Interviewer: The target is a MazF family transcriptional regulator from Acidiferrobacter sp. SPIII_3, and the binder is an antibody Fv.

Target: MGAPAVGAVVLIPFPFSDLSGTKKRPALVLADVGRGDWVCAQITSNPYGDPVAVTLTEGDCVGGSLARTSYIRPGKLFTAHETLFVRVAASVREAILARVRHAVMALVQTGRLPVS

Starting design: VH: EVQLQESGAELMKPGASVKISCKATGYTFTSYDIEWIKQRPGHSLEWIGEIDTDEGNLYYNEKVKGKVTFTADASSNTAYMQLSSLTSEDSAVYYCARSMYAPDYWGQGTTLTVSS VL: DIELTQSPATLSVTPGDSVSLSCRASQSVSKRLHWYQQKSHESPRLLIKYASTLHSGIPSRFSGSGSGTDFTLSINSVETEDFGVYFCQQYLGFPVTFGGGTKLDIK

Folding the sequences together gives this model.
């Protein structure tokens, strides 16, 4: 695979917080920023009270799946080079991708969490 | 020494369920995913899926949805695969393997025979 | 699914021969291609990861090359313990898939 597709859920090695080793973690690919770099959003099994987390269930994926409920974190963005991607685990439906994009854009545009 | 020890051979009737275990020693269990691979006689290897032994993320091959369930017990360093509604198509050797960048250490295999 | 086609299906050689085994992917898998050896009645053993990186403990007579869709496993001076079946695996796309295998037999 050349570049991964936007909307893919990729597995990326992340260090444990105590630096004792690494573990594969899922992330949503959001944007191609050139030279093999991609903007991604963290996916976690715990929403951590995040008011903008987008819930991802098995039915929200096209091809592959995360079979347990997960949370895409629009405020937890990072850039990763595609050589760090171990493999593709799933692709999210366009509706999920649109919700995440909207939340990311709103955060960046306003500079703050939405008032509810 | 890294070692994955699977449970023993199983002879089952159609319609039954079976649970295969994979006990890991010689490494930190929660640092690596466990993958499951099927091999029917005279056939190649077929990837069944993967479980994150730390956060519990589950990744199933679409072809086995509804057939398999993965679990893991970190307190006993053991991963499990349950197969339900067994048919003769489920007769195979089943391997577990630990995984980060590739499935690098494999269990000895569990032979499952389903016959009427 | 990404299909992997291995050729030849069977290769008969004499110990001391050098051989090359082919694996072709139906679409690019970059360098995310691994090679395994499976001897009779044994589990697979990882030989090569990322197309060309020799796994720890594997003899240097094994080597891998390729990127994208075309990959080769080479064995320089085959030894009697090398006979068995060799599988390639793509580890980039979902689902993870394996090739059909190449059986390396004694002539």
């Amino acid at each position: 695979m050349g570049a991964p597709a936007v909307g893919a859920v990729v597995l990326i090695p992340f260090p444990f917080s105590d630096l004792s080793g690494t573990k594969k973690r899922p992330a949503l690919v959001l944007a191609d920023v050139g030279r093999g770099d991609w903007v991604c959003a963290q996916i976690t099994s715990n929403p951590y009270g995040d008011p903008v987390a987008v819930t991802l269930t098995e039915g929200d994926c096209v091809g592959g799946s995360l079979a347990r409920t997960s949370y895409i974190r629009p405020g937890k963005l990072f850039t990763a080079h595609e050589t760090l991607f171990v493999r593709v685990a799933a692709s999210v439906r366009e509706a999920i991708l649109a919700r995440v994009r909207h939340a990311v854009m709103a955060l960046v545009q306003t500079g703050r969490l939405p008032v509810s | 020494e890294v070692q994955l020890q699977e449970s023993g051979a199983e002879l089952m009737k159609p319609g039954a369920s079976v649970k295969i275990s994979c006990k890991a020693t010689g490494y930190t269990f929660t640092s690596y995913d466990i993958e499951w691979i099927k091999q029917r006689p005279g056939h190649s290897l077929e990837w069944i899926g993967e479980i994150d032994t730390d956060e519990g993320n589950l990744y199933y091959n679409e072809k086995v949805k509804g057939k398999v369930t993965f679990t893991a017990d970190a307190s006993s360093n053991t991963a499990y695969m349950q197969l339900s509604s067994l048919t003769s198509e489920d007769s195979a050797v089943y391997y577990c393997a630990r995984s980060m960048y590739a499935p690098d250490y494999w269990g000895q295999g569990t032979t499952l025979t389903v016959s009427s | 699914d990404i299909e992997l086609t291995q050729s030849p299906a069977t290769l008969s050689v004499t110990p001391g021969d050098s051989v090359s085994l082919s694996c072709r992917a139906s679409q690019s898998v970059s360098k995310r291609l691994h090679w395994y050896q499976q001897k009779s009645h044994e589990s697979p053993r990882l030989l090569i990861k990322y197309a060309s990186t020799l796994h720890s403990g594997i003899p240097s007579r094994f080597s891998g090359s390729g990127s994208g869709t075309d990959f080769t496993l080479s064995i320089n001076s085959v030894e009697t313990e090398d006979f068995g079946v060799y599988f390639c695996q793509q580890y980039l796309g979902f689902p993870v898939t394996f090739g059909g295998g190449t059986k390396l037999d004694i002539k």

What is the site like?

Designer: It has a basic cluster of Lys23, Lys24, Arg25 and Arg87, with nonpolar residues such as Pro13, Ala67 and Val86 nearby. Antibody residues carry VH or VL, numbered sequentially along each chain; unlabelled residues are the target's. All structures and binding outcomes here are computed, with no experimental backing.

Interviewer: Is predicted binding impaired by VH Glu35→Tyr?

Designer: Yes, severely. The glutamate only grazes Lys24, but with tyrosine the complex cannot be placed reliably. A bulky neutral ring may fit poorly beside that lysine.

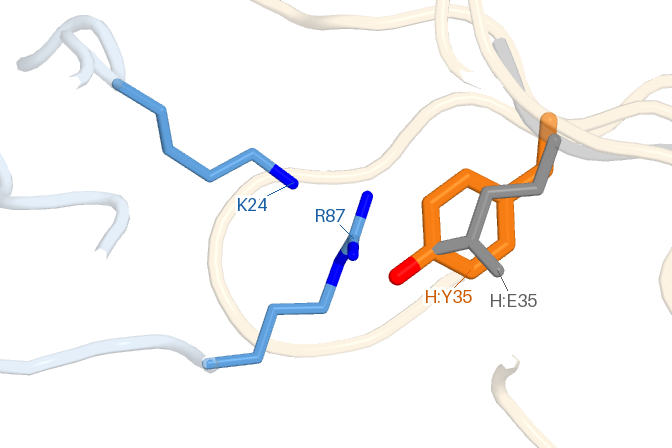
VH Glu35→Tyr beside Lys24 and Arg87, with the old side chain gray, the new one orange and target residues blue. Only one of the repeated predictions is pictured each time, with dashes for its possible hydrogen bonds; the text goes by what most predictions agree on, which may be fewer bonds.

Interviewer: Would swapping the parent sequence for VH Asp52→Tyr + VH Asp54→Leu + VL Ser28→Leu improve our hit?

Designer: No, a large predicted setback, with no dependable binding mode. Both aspartates form salt bridges with Arg25, and VH Asp52 also with Lys23, while VL Ser28 makes no lasting contact. Lost charge pairing is the likely cause.

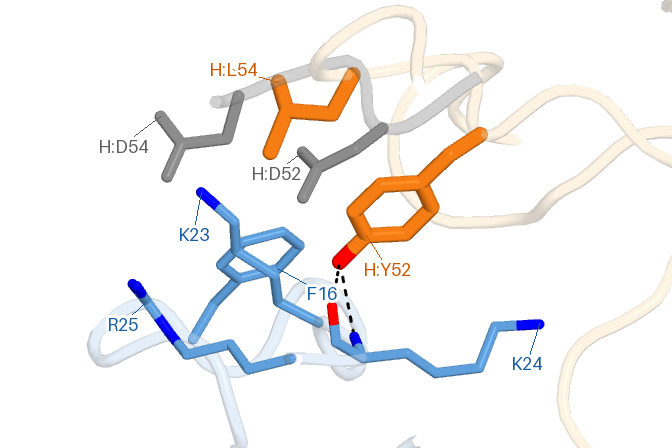
VH Asp52→Tyr + VH Asp54→Leu near Phe16, Lys23, Lys24 and Arg25.

Interviewer: With VH Asp54→Asn + VH Leu58→Val + VL Ser28→Val, would you expect a stronger or weaker binder?

Designer: Much weaker, as modelled. Asparagine keeps aspartate's shape but loses the Arg25 salt bridge. VH Val58 still touches Ala67, but loses the backbone hydrogen bond to it and the contact with Arg68. VL Val28 merely brushes Ala3. Either VH substitution could be responsible.

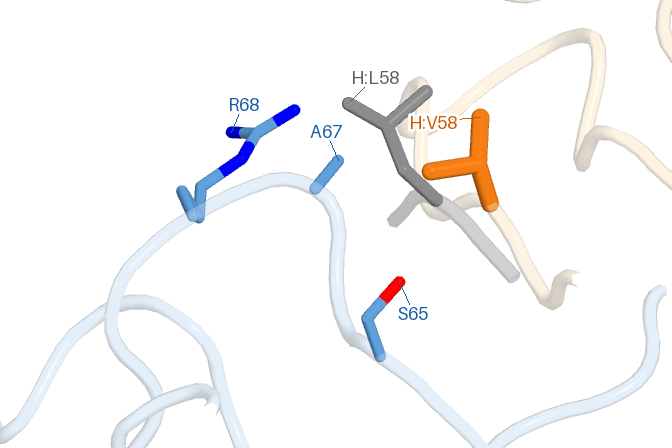
VH Leu58→Val near Ser65, Ala67 and Arg68.

Interviewer: What happens to binding with VH Ser31→Leu + VH Ser99→Thr + VL Ser30→Gly?

Designer: It is predicted to drop sharply. VH position 31 still rests against Phe16, and VL position 30 stays clear of the target. However, VH Thr99 lacks the serine's hydrogen bond to Lys24, and VL Tyr91 loses its own. Threonine's extra methyl may disturb that arrangement.

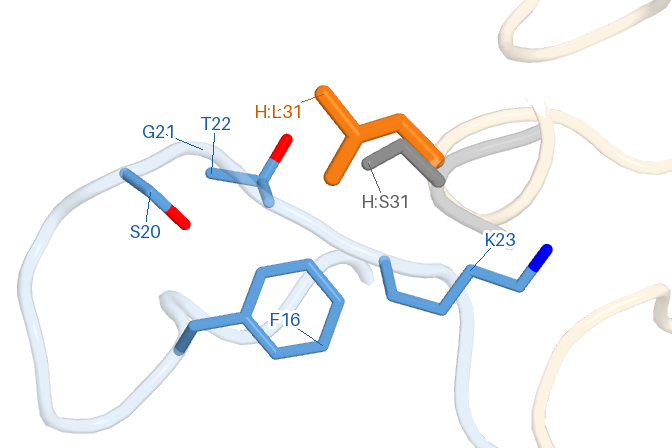
VH Ser31→Leu near Phe16, Thr22 and Lys23.

Interviewer: Does VH Tyr101→Leu impair binding?

Designer: Yes, in the prediction. This CDR-H3 tyrosine spans Pro13 and Val86, whereas leucine reaches only Val86. The broad ring seems better suited to covering both.

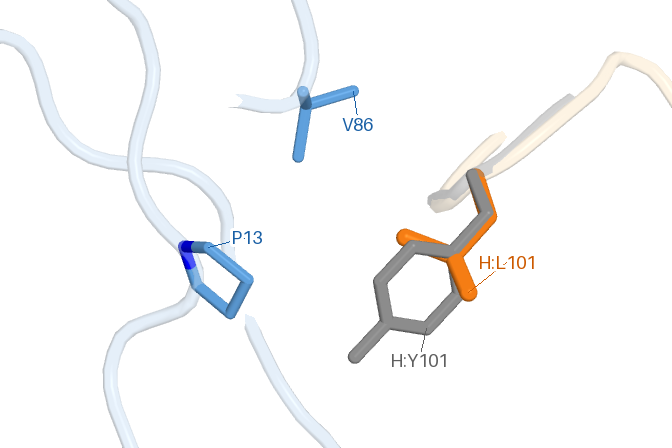
VH Tyr101→Leu beside Pro13 and Val86.

Interviewer: Would switching to VH Asn57→Phe improve our hit?

Designer: Yes, a predicted improvement. The CDR-H2 asparagine only skims Pro26 and Ser70, while phenylalanine nestles against Pro26, Ile43, Thr44 and Ser45. VH Glu55 also gains hydrogen bonds to Ser45. The ring apparently fills an underused, partly nonpolar patch. This candidate becomes the parent sequence.

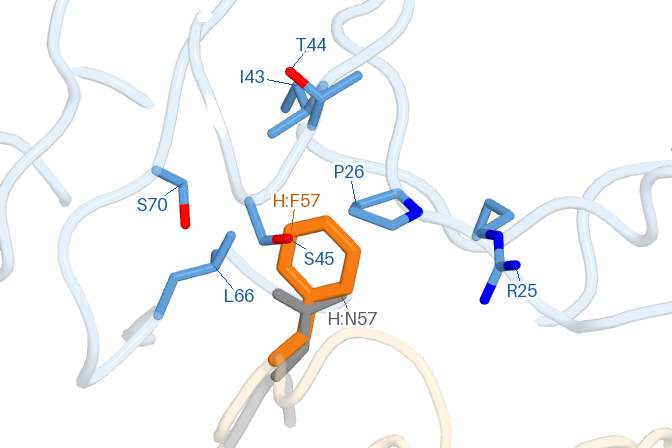
VH Asn57→Phe among Pro26, Ile43, Thr44 and Ser45.

Interviewer: Would you call VH Asp33→Tyr + VL Tyr91→Ser + VL Leu92→Ile stronger or weaker?

Designer: Far weaker, by prediction. VH Tyr33 trades the Lys23 salt bridge for packing and a hydrogen bond to Lys24's backbone. VL Ser91 loses the tyrosine's bond to Lys24 and hardly reaches Val86 or Arg87. VL Ile92 keeps the backbone bond to Val88 but leaves Gly2. These effects cannot be separated here.

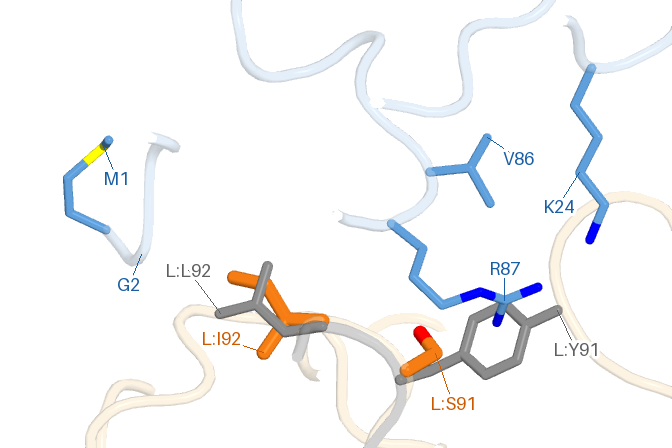
VL Leu92→Ile + VL Tyr91→Ser near Gly2, Lys24, Val86 and Arg87.

Interviewer: How does binding fare with VH Met100→Trp + VL Tyr50→Leu + VL Val96→Trp?

Designer: It likely falls a long way in the model. VH Trp100 adds contacts with Pro13 and Arg87, VL Trp96 stays against Arg87, and VL Leu50 loses a faint touch on Val86. Meanwhile, salt bridges break between VH Glu50 and Lys24, and between VH Asp52 and Arg25. The larger rings may displace these charged pairs.

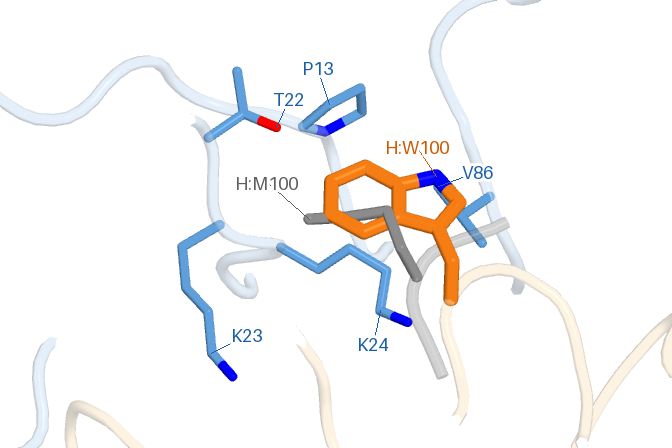
VH Met100→Trp near Pro13, Thr22, Lys23, Lys24 and Val86.

Interviewer: Is binding impaired by VH Asp52→Ile + VL Tyr50→Asp + VL Leu92→Tyr?

Designer: Yes, heavily in the prediction, which settles on no trustworthy arrangement. Isoleucine cannot replace the salt bridges to Lys23 and Arg25, making it a suspect. But the VL substitutions also alter residues next to Val86, Gly2 and Val88.

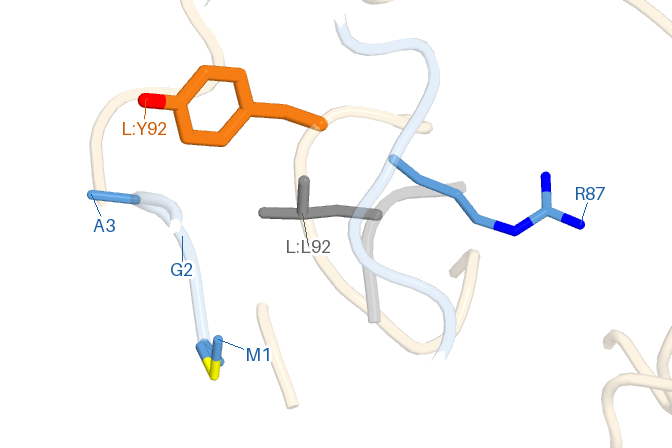
VL Leu92→Tyr near Met1, Gly2, Ala3 and Arg87.

Interviewer: Would VH Ser31→Leu alone improve on the parent sequence?

Designer: No, it's a lateral change in predicted binding. Leucine lies against Phe16 just as serine does, and the parent sequence stays. This suggests the earlier loss involving this substitution came from its companions.

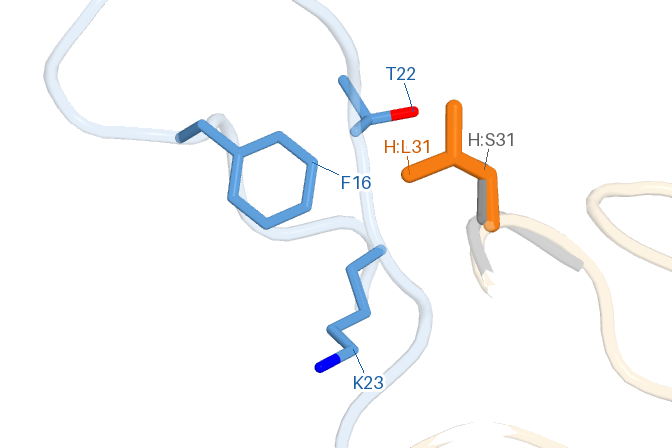
VH Ser31→Leu beside Phe16, Thr22 and Lys23.

Interviewer: Does VL Gly93→Gln make a stronger or weaker binder?

Designer: A much weaker one, as computed. Glutamine contacts Val88 more fully, and some new bonds appear elsewhere. Yet VH Trp47 leaves Arg87, VH Ser99 loses its bond to Lys24, and VH Tyr101 leaves Pro13. A side chain at this CDR-L3 position may shift the whole fit.

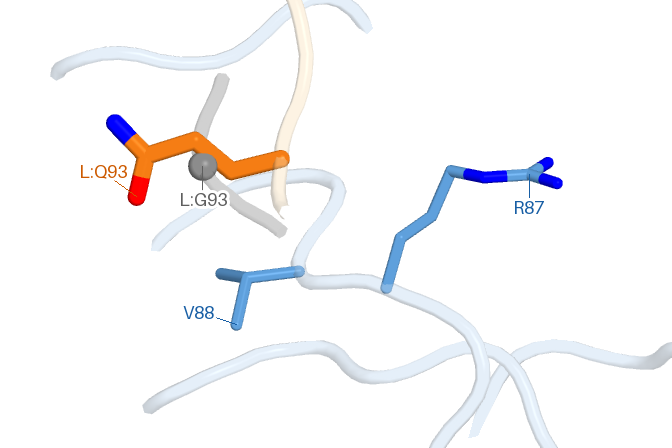
VL Gly93→Gln beside Arg87 and Val88.

Interviewer: What happens to binding with VH Thr30→Lys + VH Asp33→Asn + VH Leu58→Ile?

Designer: It is predicted to go up, and this candidate becomes the parent sequence. VH Lys30 keeps the backbone hydrogen bond to Lys23. VH Asn33 replaces the Lys23 salt bridge with a hydrogen bond and stays against Lys24. VH Ile58 keeps the backbone bond to Ala67 and the Arg68 contact, and adds packing against Ala67. That snugger fit may help, but no substitution can be credited alone.

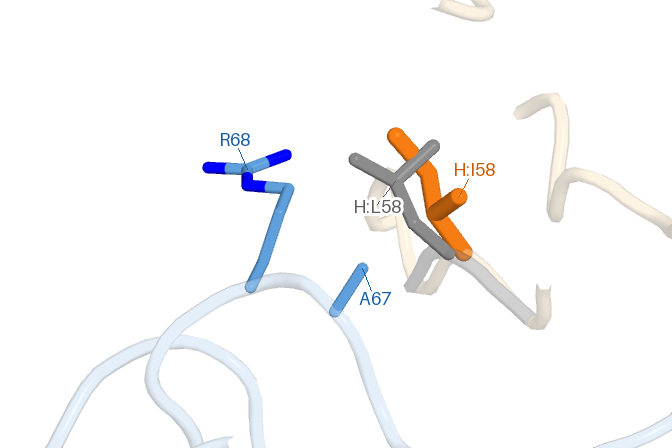
VH Leu58→Ile beside Ala67 and Arg68.

Interviewer: Does VH Thr53→Ser + VH Asp54→Ser + VH Glu55→Arg impair binding?

Designer: Yes, the predicted loss is large. VH Ser53 loses the hydrogen bond to Lys23, VH Ser54 loses the Arg25 salt bridge, and VH Arg55 abandons both Arg25 and Ser45. Even the unchanged VH Asp52 parts from Arg25. Making this loop less acidic probably spoils its match to the basic surface.

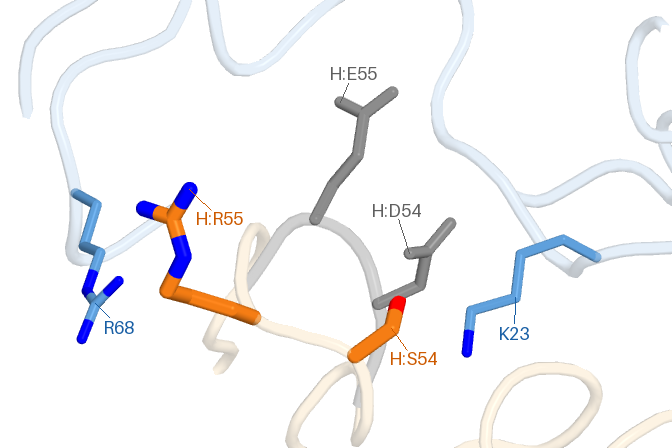
VH Glu55→Arg + VH Asp54→Ser near Lys23 and Arg68, with the old binder laid onto the new pose.

Interviewer: Would trading the parent sequence for VH Tyr32→Asp + VH Asn33→Arg + VH Tyr59→Arg improve our hit?

Designer: No, a major predicted setback, and the binding mode is uncertain. In the parent sequence, VH Tyr32 grazes Lys23, VH Asn33 hydrogen-bonds to it, and VH Tyr59 covers Leu11, Leu66 and Ala89. Arginines plausibly suit neither the lysine's neighbourhood nor that nonpolar patch.

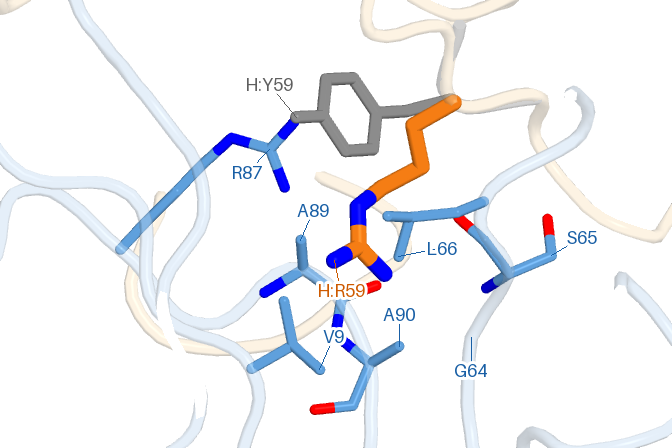
VH Tyr59→Arg near Leu66, Arg87 and Ala89, with the variant laid onto the earlier design's pose.

Interviewer: Is the current parent sequence stronger or weaker with VH Ser31→Leu?

Designer: Neither; predicted binding is comparable. The Phe16 contact persists, and VH Met100 picks up Pro13 without evident benefit, so the substitution is not kept.

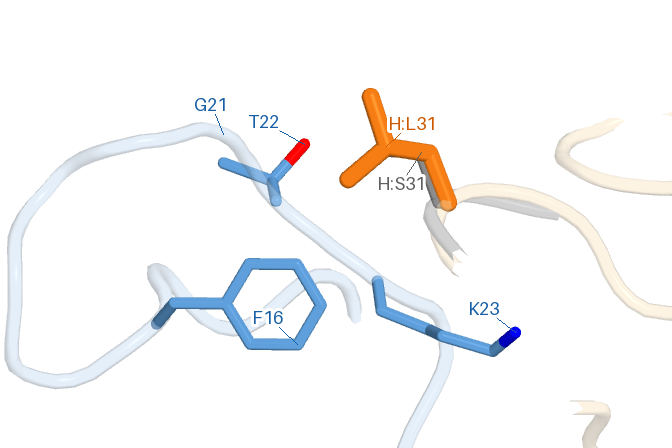
VH Ser31→Leu near Phe16, Gly21, Thr22 and Lys23.

Interviewer: What does VL Tyr91→Gly do to binding?

Designer: The model has it going down. Glycine removes both the hydrogen bond to Lys24 and the ring lying against Val86 and Arg87. VL Arg32 and VL Val96 also lose their holds on Val86 and Arg87 respectively, so the tyrosine seems to support its neighbours too.

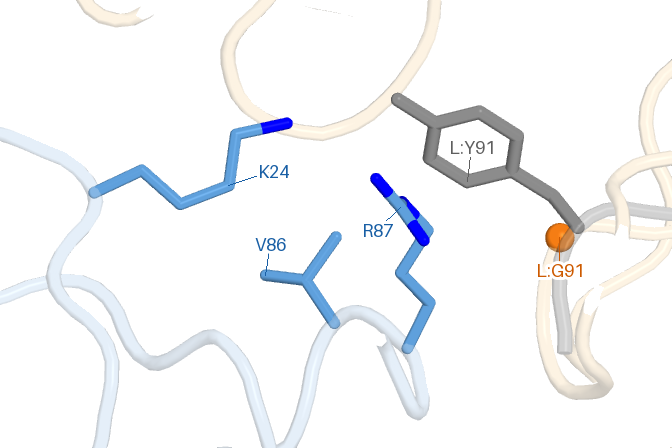
VL Tyr91→Gly beside Lys24, Val86 and Arg87.

Interviewer: Is binding impaired by VH Glu50→Tyr + VH Ile58→Trp + VL Tyr91→Glu?

Designer: Yes, greatly in the prediction, with no credible placement of the Fv. The candidate removes the glutamate bridging Lys24 and Arg87, adds bulk beside Ala67, and discards the VL tyrosine ring. Any of these could contribute.

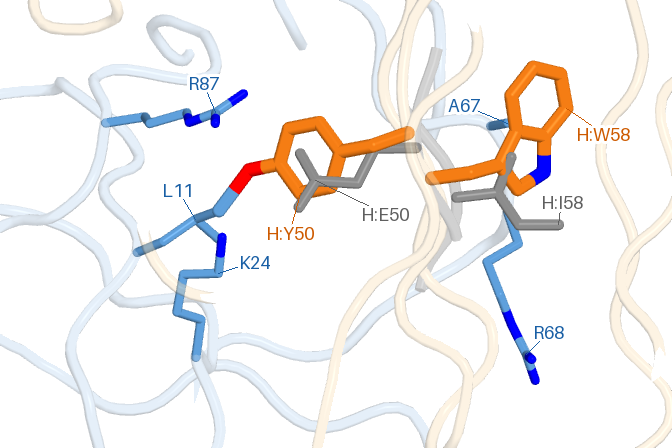
VH Ile58→Trp + VH Glu50→Tyr near Leu11, Lys24, Ala67, Arg68 and Arg87.

Interviewer: Which design comes out best?

Designer: The one carrying VH Thr30→Lys + VH Asp33→Asn + VH Asn57→Phe + VH Leu58→Ile. It is predicted to bind far better than the start, with a confidently modelled interface.

Final design: VH: EVQLQESGAELMKPGASVKISCKATGYTFKSYNIEWIKQRPGHSLEWIGEIDTDEGFIYYNEKVKGKVTFTADASSNTAYMQLSSLTSEDSAVYYCARSMYAPDYWGQGTTLTVSS VL: DIELTQSPATLSVTPGDSVSLSCRASQSVSKRLHWYQQKSHESPRLLIKYASTLHSGIPSRFSGSGSGTDFTLSINSVETEDFGVYFCQQYLGFPVTFGGGTKLDIK

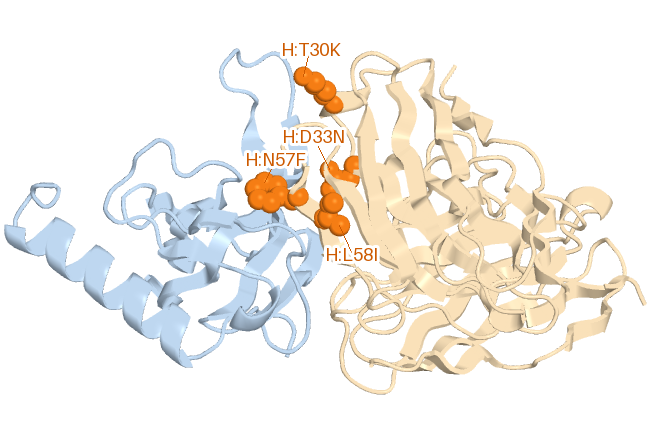
The whole final complex, with the target pale blue, the binder pale orange and side chains that differ from the start as orange spheres.

Interviewer: What does this target want from a binder?

Designer: The predictions favor acids facing the basic cluster: VH Glu50 for Lys24 and Arg87, and VH Asp52, VH Asp54 and VH Glu55 for Arg25. Small polar groups supply hydrogen bonds, from VH Asn33 and VH Thr53 to Lys23, and from VH Ser99 to Lys24.

Around those, they favor aromatic rings: VH Phe57 against Pro26 and Ile43, VH Tyr101 across Pro13 and Val86, and VL Tyr91 against Val86 and Arg87. The best design also has VH Tyr59 on the Leu11 patch and VH Ile58 against Ala67, while VH position 31 accepts serine or leucine.

They argue against tyrosine at VH position 35, glutamine at VL position 93, and shrinking VH Tyr101 or VL Tyr91. Less certainly, because those substitutions come in groups, they disfavor stripping the CDR-H2 acids, adding arginine near the basic cluster, or crowding the centre with tryptophans.